# Fitting an antibody to a charged helix on a rhodanese-like protein

How does a binder settle onto a surface where acids, arginines and a tryptophan lie side by side? Each charged group it covers gives up water and needs a partner in return, while the tryptophan offers a broad, mostly nonpolar face. That is the problem at this site on a rhodanese-like domain-containing protein from unclassified Cyanobacteriota.

The target sequence is: MSGTQATADELLRRLNWGEPALTIIDARSRQSFNAERITGAMSRDQINEATASLEHQRDIYVYGDGADDATEVVNQLRQAGYQKVALLQGGLSAWKAIGGPTEGVEAFSSPAGAKV

The starting antibody Fv is: VH: EVQLQESGPSLVKPSQTLSLTCSVTGDSISNNFVSWIRKFPGNKLEYMGYISSTGTAYYHPSLKSRISITRDTSKNQYYLQLNSVTTEDTATYYCARGDLDYWGQGTSVTVSS VL: DIVLTQSPATLSVTPGDSVSLSCRASQSVSRMLHWYQQKSHESPRLLIKYAKRLQSGIPSRFSGSGSGTDFTLSINSVETEDFGMYFCQQDKTKLDTFGGGTKLEIK

A model of the two together, with the target as the first chain:
Amino acid sequence: MSGTQATADELLRRLNWGEPALTIIDARSRQSFNAERITGAMSRDQINEATASLEHQRDIYVYGDGADDATEVVNQLRQAGYQKVALLQGGLSAWKAIGGPTEGVEAFSSPAGAKV
Amino acid sequence: EVQLQESGPSLVKPSQTLSLTCSVTGDSISNNFVSWIRKFPGNKLEYMGYISSTGTAYYHPSLKSRISITRDTSKNQYYLQLNSVTTEDTATYYCARGDLDYWGQGTSVTVSS
Amino acid sequence: DIVLTQSPATLSVTPGDSVSLSCRASQSVSRMLHWYQQKSHESPRLLIKYAKRLQSGIPSRFSGSGSGTDFTLSINSVETEDFGMYFCQQDKTKLDTFGGGTKLEIK
Repeated sequence: MSGTQATADELLRRLNWGEPALTIIDARSRQSFNAERITGAMSRDQINEATASLEHQRDIYVYGDGADDATEVVNQLRQAGYQKVALLQGGLSAWKAIGGPTEGVEAFSSPAGAKV
Repeated sequence: EVQLQESGPSLVKPSQTLSLTCSVTGDSISNNFVSWIRKFPGNKLEYMGYISSTGTAYYHPSLKSRISITRDTSKNQYYLQLNSVTTEDTATYYCARGDLDYWGQGTSVTVSS
Repeated sequence: DIVLTQSPATLSVTPGDSVSLSCRASQSVSRMLHWYQQKSHESPRLLIKYAKRLQSGIPSRFSGSGSGTDFTLSINSVETEDFGMYFCQQDKTKLDTFGGGTKLEIK
């Protein structure tokens, strides 16, 4: 039922605004992450190193292709003491639907990515 | 169906603190990003700030020293506090859901002696 | 600050006319430009997000176009319920701003 969720619109505004202390975690596979990810995201593979250095007050947004992997990562972070953790509704697909910037190997080769 | 309703005093004296409540029905505020906007006499709209779904607030720089935006997820409410008001703060105040698709009805606040 | 300039300030039309409302930004806002309608004694209503995305429940006679600095809201065959104020808004920067509005009124 409940759980902190955020829209792609929320994240896009905060990134455009240059807000400090935002962390974006990609809960998908390493292969998916390398192909295309939200600009500035880190892979879930880096969570253990990240939790060793990230302040517990950081805003953390977690996304996947679907909710299952993202929820697992959110729960892991909350159990590690992070309180400002939100699941990004609709994952990378919702991000791309509103024109959010991406990076990765395929982010520059797409015909859709060539438009202004 | 999501609804937002602003409430609070309609008259505040200069130098006092304006405190407004935004009550939300039809959705949990832990899933929402809420903005506060005010409309001055003369139909000028000003974005005041927001509180994110994670509970982090941001304030327009011109208001940053006077404004506080908070929430209580157990009451499903957001709060706006504006300190040291002047007559220039007279406006209709709105709370609006994150992508500004749902606005409250607005509450008119007059700052006058 | 990004200034949004809406023109014309007032547009007088007969129901059935097709109209275009302009919003010009002082610097590029990319697609981060949104359109609202506000009728007398009502709250603003979101019509168009990201320049062109028609919102659920908004009649198809409304459409948006533009990118960067020049944006247009179009209304095909204005209906009596469409009269009121129209605002553009940008959220590309921290200093969200609204345009001064265009009043659409009956001729």

Every structure and binding effect here is computed, not measured. Numbering runs sequentially along each chain, without an antibody scheme. Binder residues are marked heavy or light, and all others belong to the target. Each mutant is compared with the parent sequence, meaning the best design so far.

A target helix presents D9, E10, R13, R14 and W17, with E19, D59 and K84 on nearby loops.

## The heavy chain along the helix

Does the antibody bind better with heavy Y50R? No, it is predicted to bind worse. This CDR-H2 tyrosine hydrogen-bonds to R14 and E19 and rests against R14 and W17. Arginine keeps the W17 contact and forms a salt bridge with E19, but loses R14. The new charge pair probably cannot replace a neutral ring that lies comfortably beside a target arginine, and tyrosine stays.

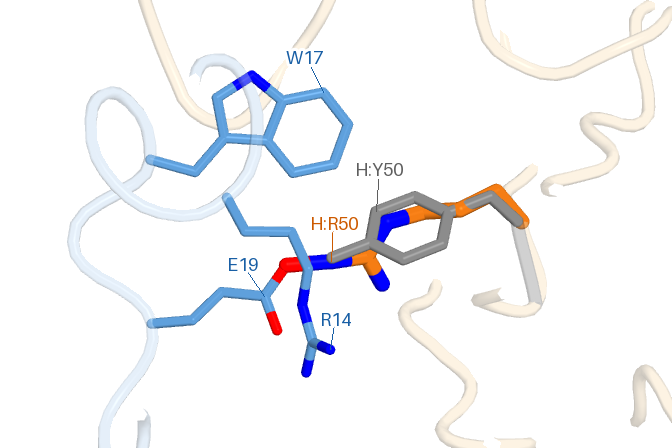
Heavy Y50R is shown with the old side chain in gray, the new one in orange, and target R14, W17 and E19 in blue. In every panel, a dashed line is a polar contact in that particular model; the text goes by what most predictions agree on, which may be fewer bonds.

How does heavy S53H affect the favourability of binding? It goes down in the prediction. This CDR-H2 serine holds E10 through both backbone and side-chain hydrogen bonds. Histidine still bonds to E10 and reaches Y61, but the backbone bond disappears, as do the bonds from heavy T56 to D59 and K84. The larger ring seems to unsettle the loop, and the swap is dropped.

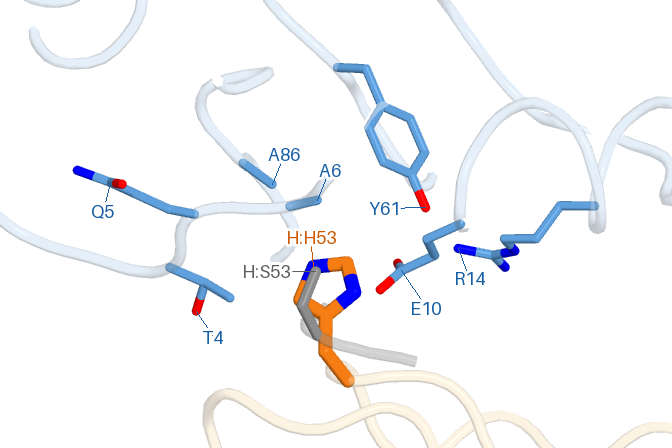
Heavy S53H appears among target residues including E10, R14 and Y61.

How does the heavy S35A mutant compare with the parent sequence in affinity? The two are predicted to match closely. The CDR-H1 serine only grazes R13, and alanine makes no lasting contact. Heavy Y47, heavy Y58 and light D96 also lose their packing against W17, at no evident cost. Serine is retained.

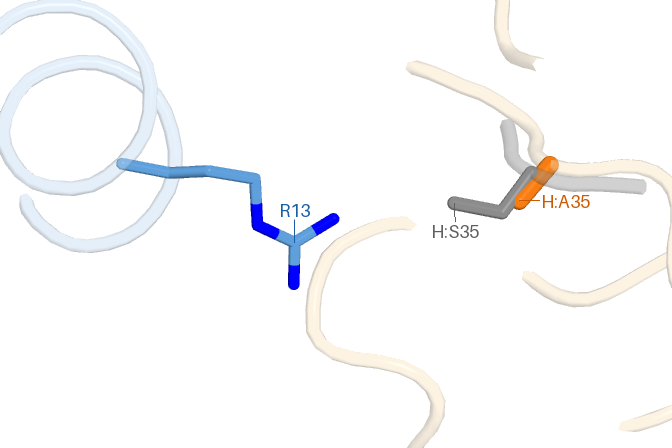
Heavy S35A is drawn with target R13.

## Around target D9, E10 and R13

Is the antibody a worse binder after light D91N? No, it is predicted to bind better. The CDR-L3 aspartate forms a salt bridge with R13, which asparagine gives up while keeping the backbone hydrogen bond to W17. Meanwhile, heavy D99 in CDR-H3 pairs with R13 and no longer sits close to the like-charged D9. Removing one acid plausibly lets another trade repulsion for attraction. This mutant becomes the parent sequence.

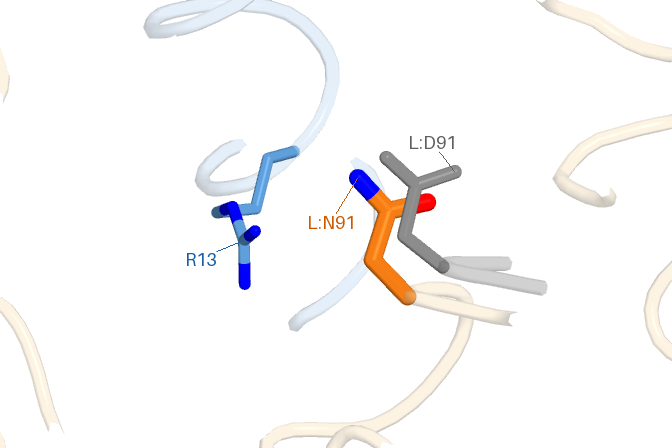
Light D91N is shown beside target R13.

With heavy F33M, does the antibody hold on any differently? Yes, its modelled hold improves. The CDR-H1 phenylalanine lies against E10 and R13, whereas methionine lies against E10 alone, and heavy N31 gains a backbone hydrogen bond to Q89. A flexible side chain may let the loop seat more easily than a rigid ring does. The swap is carried forward alongside light D91N.

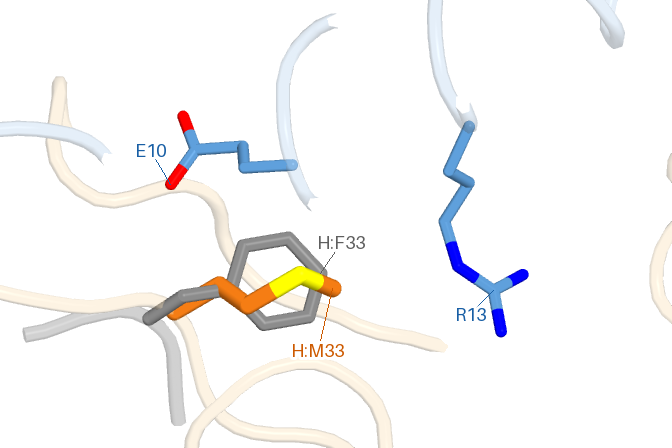
Heavy F33M is drawn with target E10 and R13.

What would you expect light K49Q to do to binding strength? It weakens it, according to the prediction. This framework lysine forms a salt bridge with D9, which neutral glutamine scarcely reaches. Heavy D99 also loses its bridge to R13, suggesting that the positive charge helps organise this acidic neighbourhood. Lysine stays.

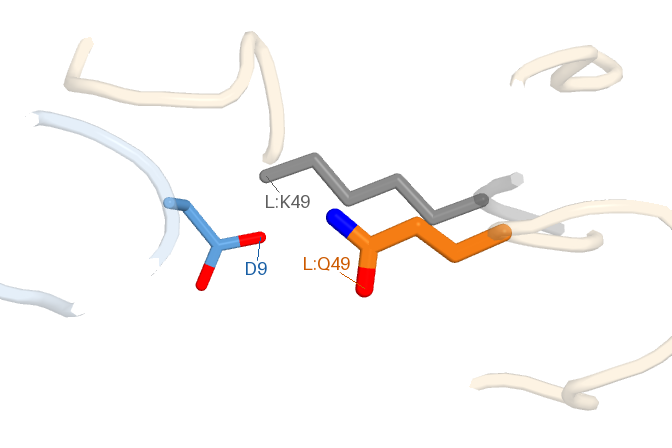
Light K49Q appears next to target D9.

## Near the target's N-terminus

Does the antibody bind better with heavy N31Y? No, predicted binding is about the same. The CDR-H1 asparagine touches Q5 and makes a backbone hydrogen bond to Q89, while tyrosine merely brushes Q5. Heavy S30 loses its backbone bond to Q5, but heavy S52 and heavy T54 gain bonds to R14, perhaps balancing the losses. The parent sequence is unchanged.

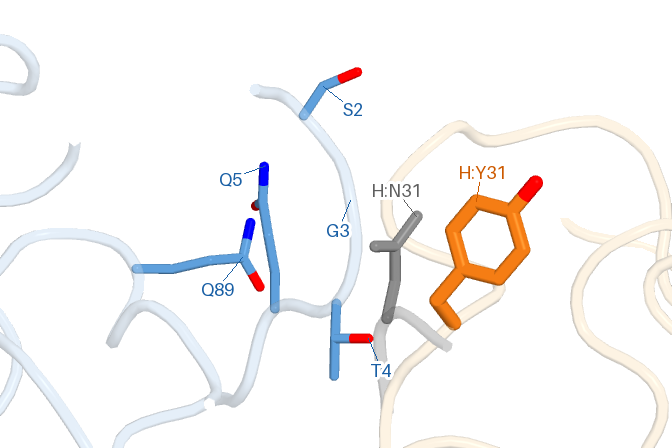
Heavy N31Y is shown with target residues including T4, Q5 and Q89.

## Both chains along the helix and the loop beyond

How does light D96E affect the favourability of binding? The computed favourability falls sharply. Both acids form a salt bridge from CDR-L3 to R13, and glutamate even adds packing and a hydrogen bond with W17. However, heavy D99 loses R13 and again sits near D9. The extra methylene may disrupt the charge arrangement that came with light D91N, a cost the added contacts apparently cannot repay. Aspartate is kept.

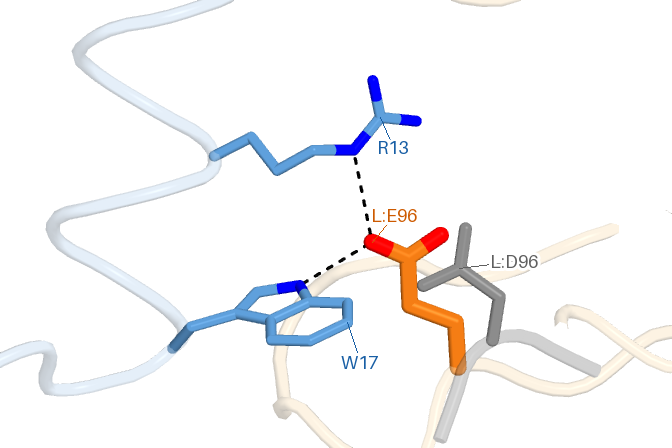
Light D96E is drawn with target R13 and W17.

How does the light Y50F mutant compare with the parent sequence in affinity? It is predicted to fall short. The CDR-L2 tyrosine hydrogen-bonds to D9 and nestles against D9, L12 and I98. Phenylalanine keeps only I98. The hydroxyl likely both satisfies the acid and positions the ring, and the swap is discarded.

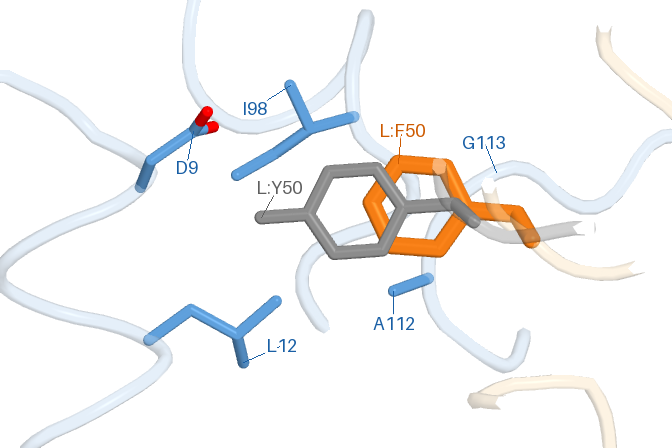
Light Y50F appears among target residues including D9, L12 and I98.

Is the antibody a worse binder after heavy Y58H? No, it binds about the same in the model. In the parent sequence, this CDR-H2 tyrosine leans on E19. Histidine leans on W17 instead, and heavy Y50 loses its hydrogen bond to E19. This looks like an exchange of contacts without net benefit, and it is not adopted.

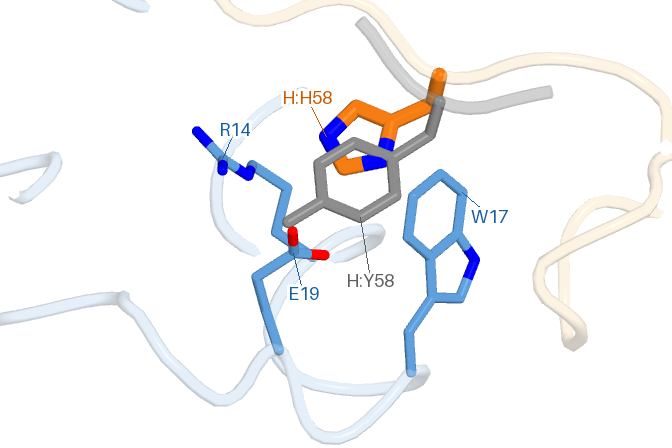
Heavy Y58H is shown with target R14, W17 and E19.

With light K92S, does the antibody hold on any differently? Not really, as the predicted hold is much as before. This CDR-L3 lysine only skims N16 and W17, and serine skims N16. Neither its length nor its charge seems to matter much at such a marginal contact. The parent sequence stands.

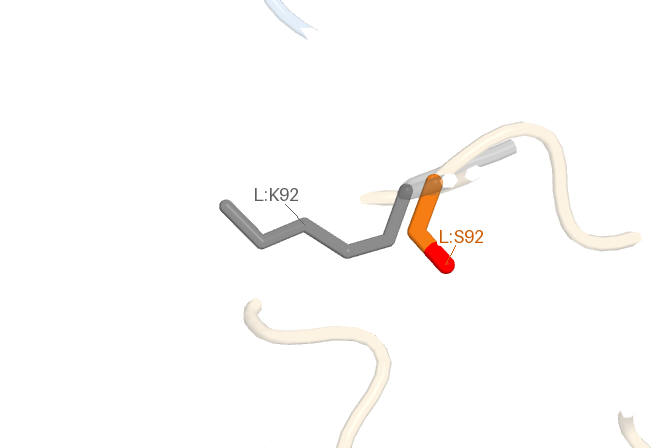
Light K92S is shown alone, with no target residue close enough to draw.

## The CDR-H2 and CDR-L1 flanks

What would you expect heavy T56S to do to binding strength? Probably nothing, going by the prediction. Threonine and serine both hydrogen-bond from CDR-H2 to D59 and K84, which suggests that the shared hydroxyl does the work and the methyl group is dispensable. Threonine remains.

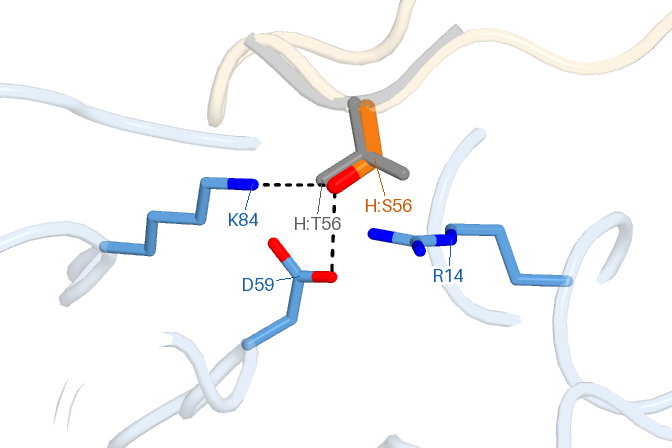
Heavy T56S is drawn with target R14, D59 and K84.

Does the antibody bind better with heavy Y58N? Yes, it is predicted to. Asparagine touches both W17 and E19, where tyrosine touches only E19 and histidine only W17. Heavy Y47 gains a hydrogen bond to R13, heavy M33 meets R13, and heavy Y50 settles against E19, although light Y50 loses L12. The compact amide may allow a closer fit than either ring. This swap joins the parent sequence.

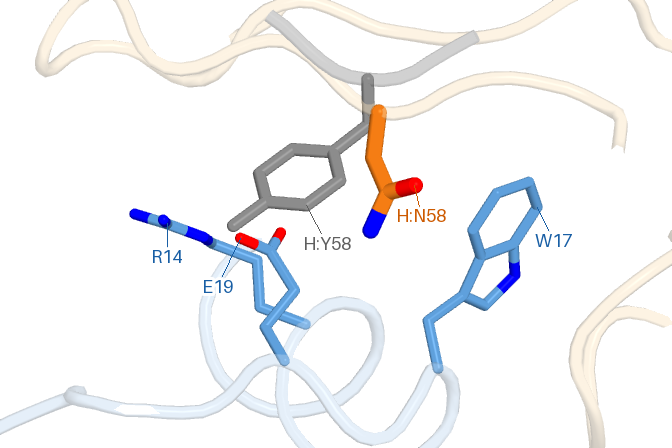
Heavy Y58N appears beside target R14, W17 and E19.

How does light S30Y affect the favourability of binding? It is essentially unaffected in the calculation. This CDR-L1 serine has only glancing contact with G113, A114 and K115, while tyrosine reaches V116, the last residue of the target sequence. A chain end may be too mobile to reward extra packing. Serine stays.

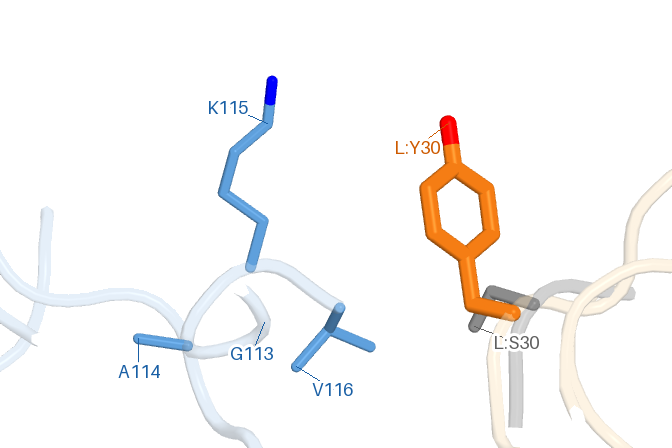
Light S30Y is shown with target G113, A114, K115 and V116.

How does the heavy T54I mutant compare with the parent sequence in affinity? The prediction is a close match. This CDR-H2 threonine hydrogen-bonds to R14 and D59 and touches K84. Isoleucine forfeits those bonds but fits against D59, Y61, K84 and A86, while heavy T56 loses its bond to K84. Broader packing appears to offset the polar losses, and the swap is not taken up.

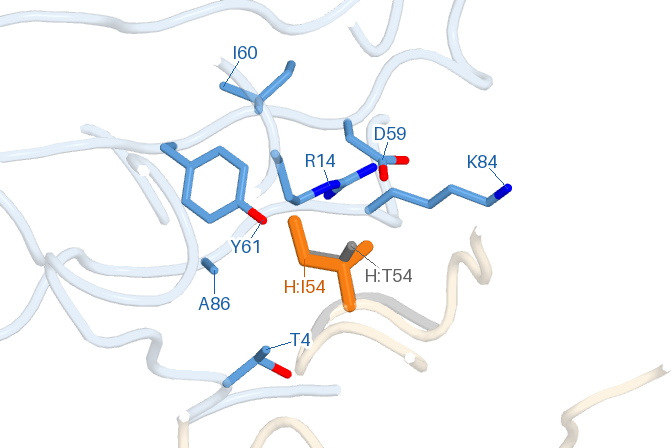
Heavy T54I is drawn among target residues including R14, D59, Y61, K84 and A86.

## The whole interface

The best design combines heavy F33M/Y58N with light D91N. It is predicted to bind far better than the starting antibody, and its interface is modelled with confidence.

Its sequence is: VH: EVQLQESGPSLVKPSQTLSLTCSVTGDSISNNMVSWIRKFPGNKLEYMGYISSTGTANYHPSLKSRISITRDTSKNQYYLQLNSVTTEDTATYYCARGDLDYWGQGTSVTVSS VL: DIVLTQSPATLSVTPGDSVSLSCRASQSVSRMLHWYQQKSHESPRLLIKYAKRLQSGIPSRFSGSGSGTDFTLSINSVETEDFGMYFCQQNKTKLDTFGGGTKLEIK

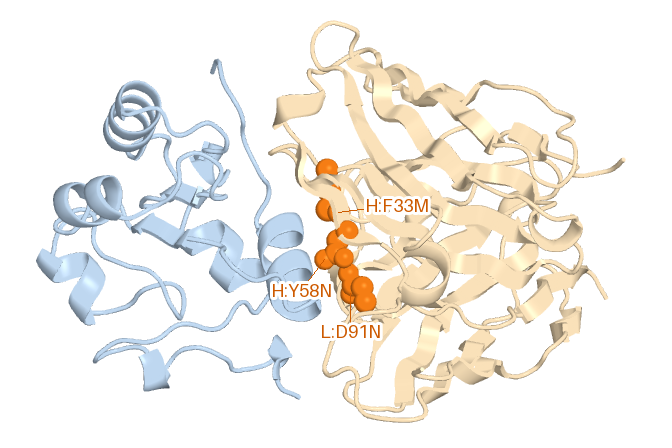
The final complex shows the target in pale blue and the binder in pale orange, with side chains that differ from the start as orange spheres.

What, then, does this target want? The predictions favour carefully placed charges: acids at heavy 99 and light 96 for R13, a neutral amide at light 91, and lysine at light 49 with the hydroxyl of light Y50 for D9. They favour tyrosine at heavy 50 across R14, W17 and E19, small serine at heavy 53 and flexible methionine at heavy 33 beside E10, and compact asparagine at heavy 58 against W17 and E19. Near D59 and K84, heavy 56 accepts threonine or serine, and heavy 54 accepts threonine or isoleucine.

Above all, the predictions argue against lengthening the acid at light 96. They also discourage removing the charge or hydroxyl facing D9, or placing arginine at heavy 50 or histidine at heavy 53. Tyrosines added at the rim bring no predicted gain, and a new salt bridge or hydrogen bond is best judged by what it does to its neighbours.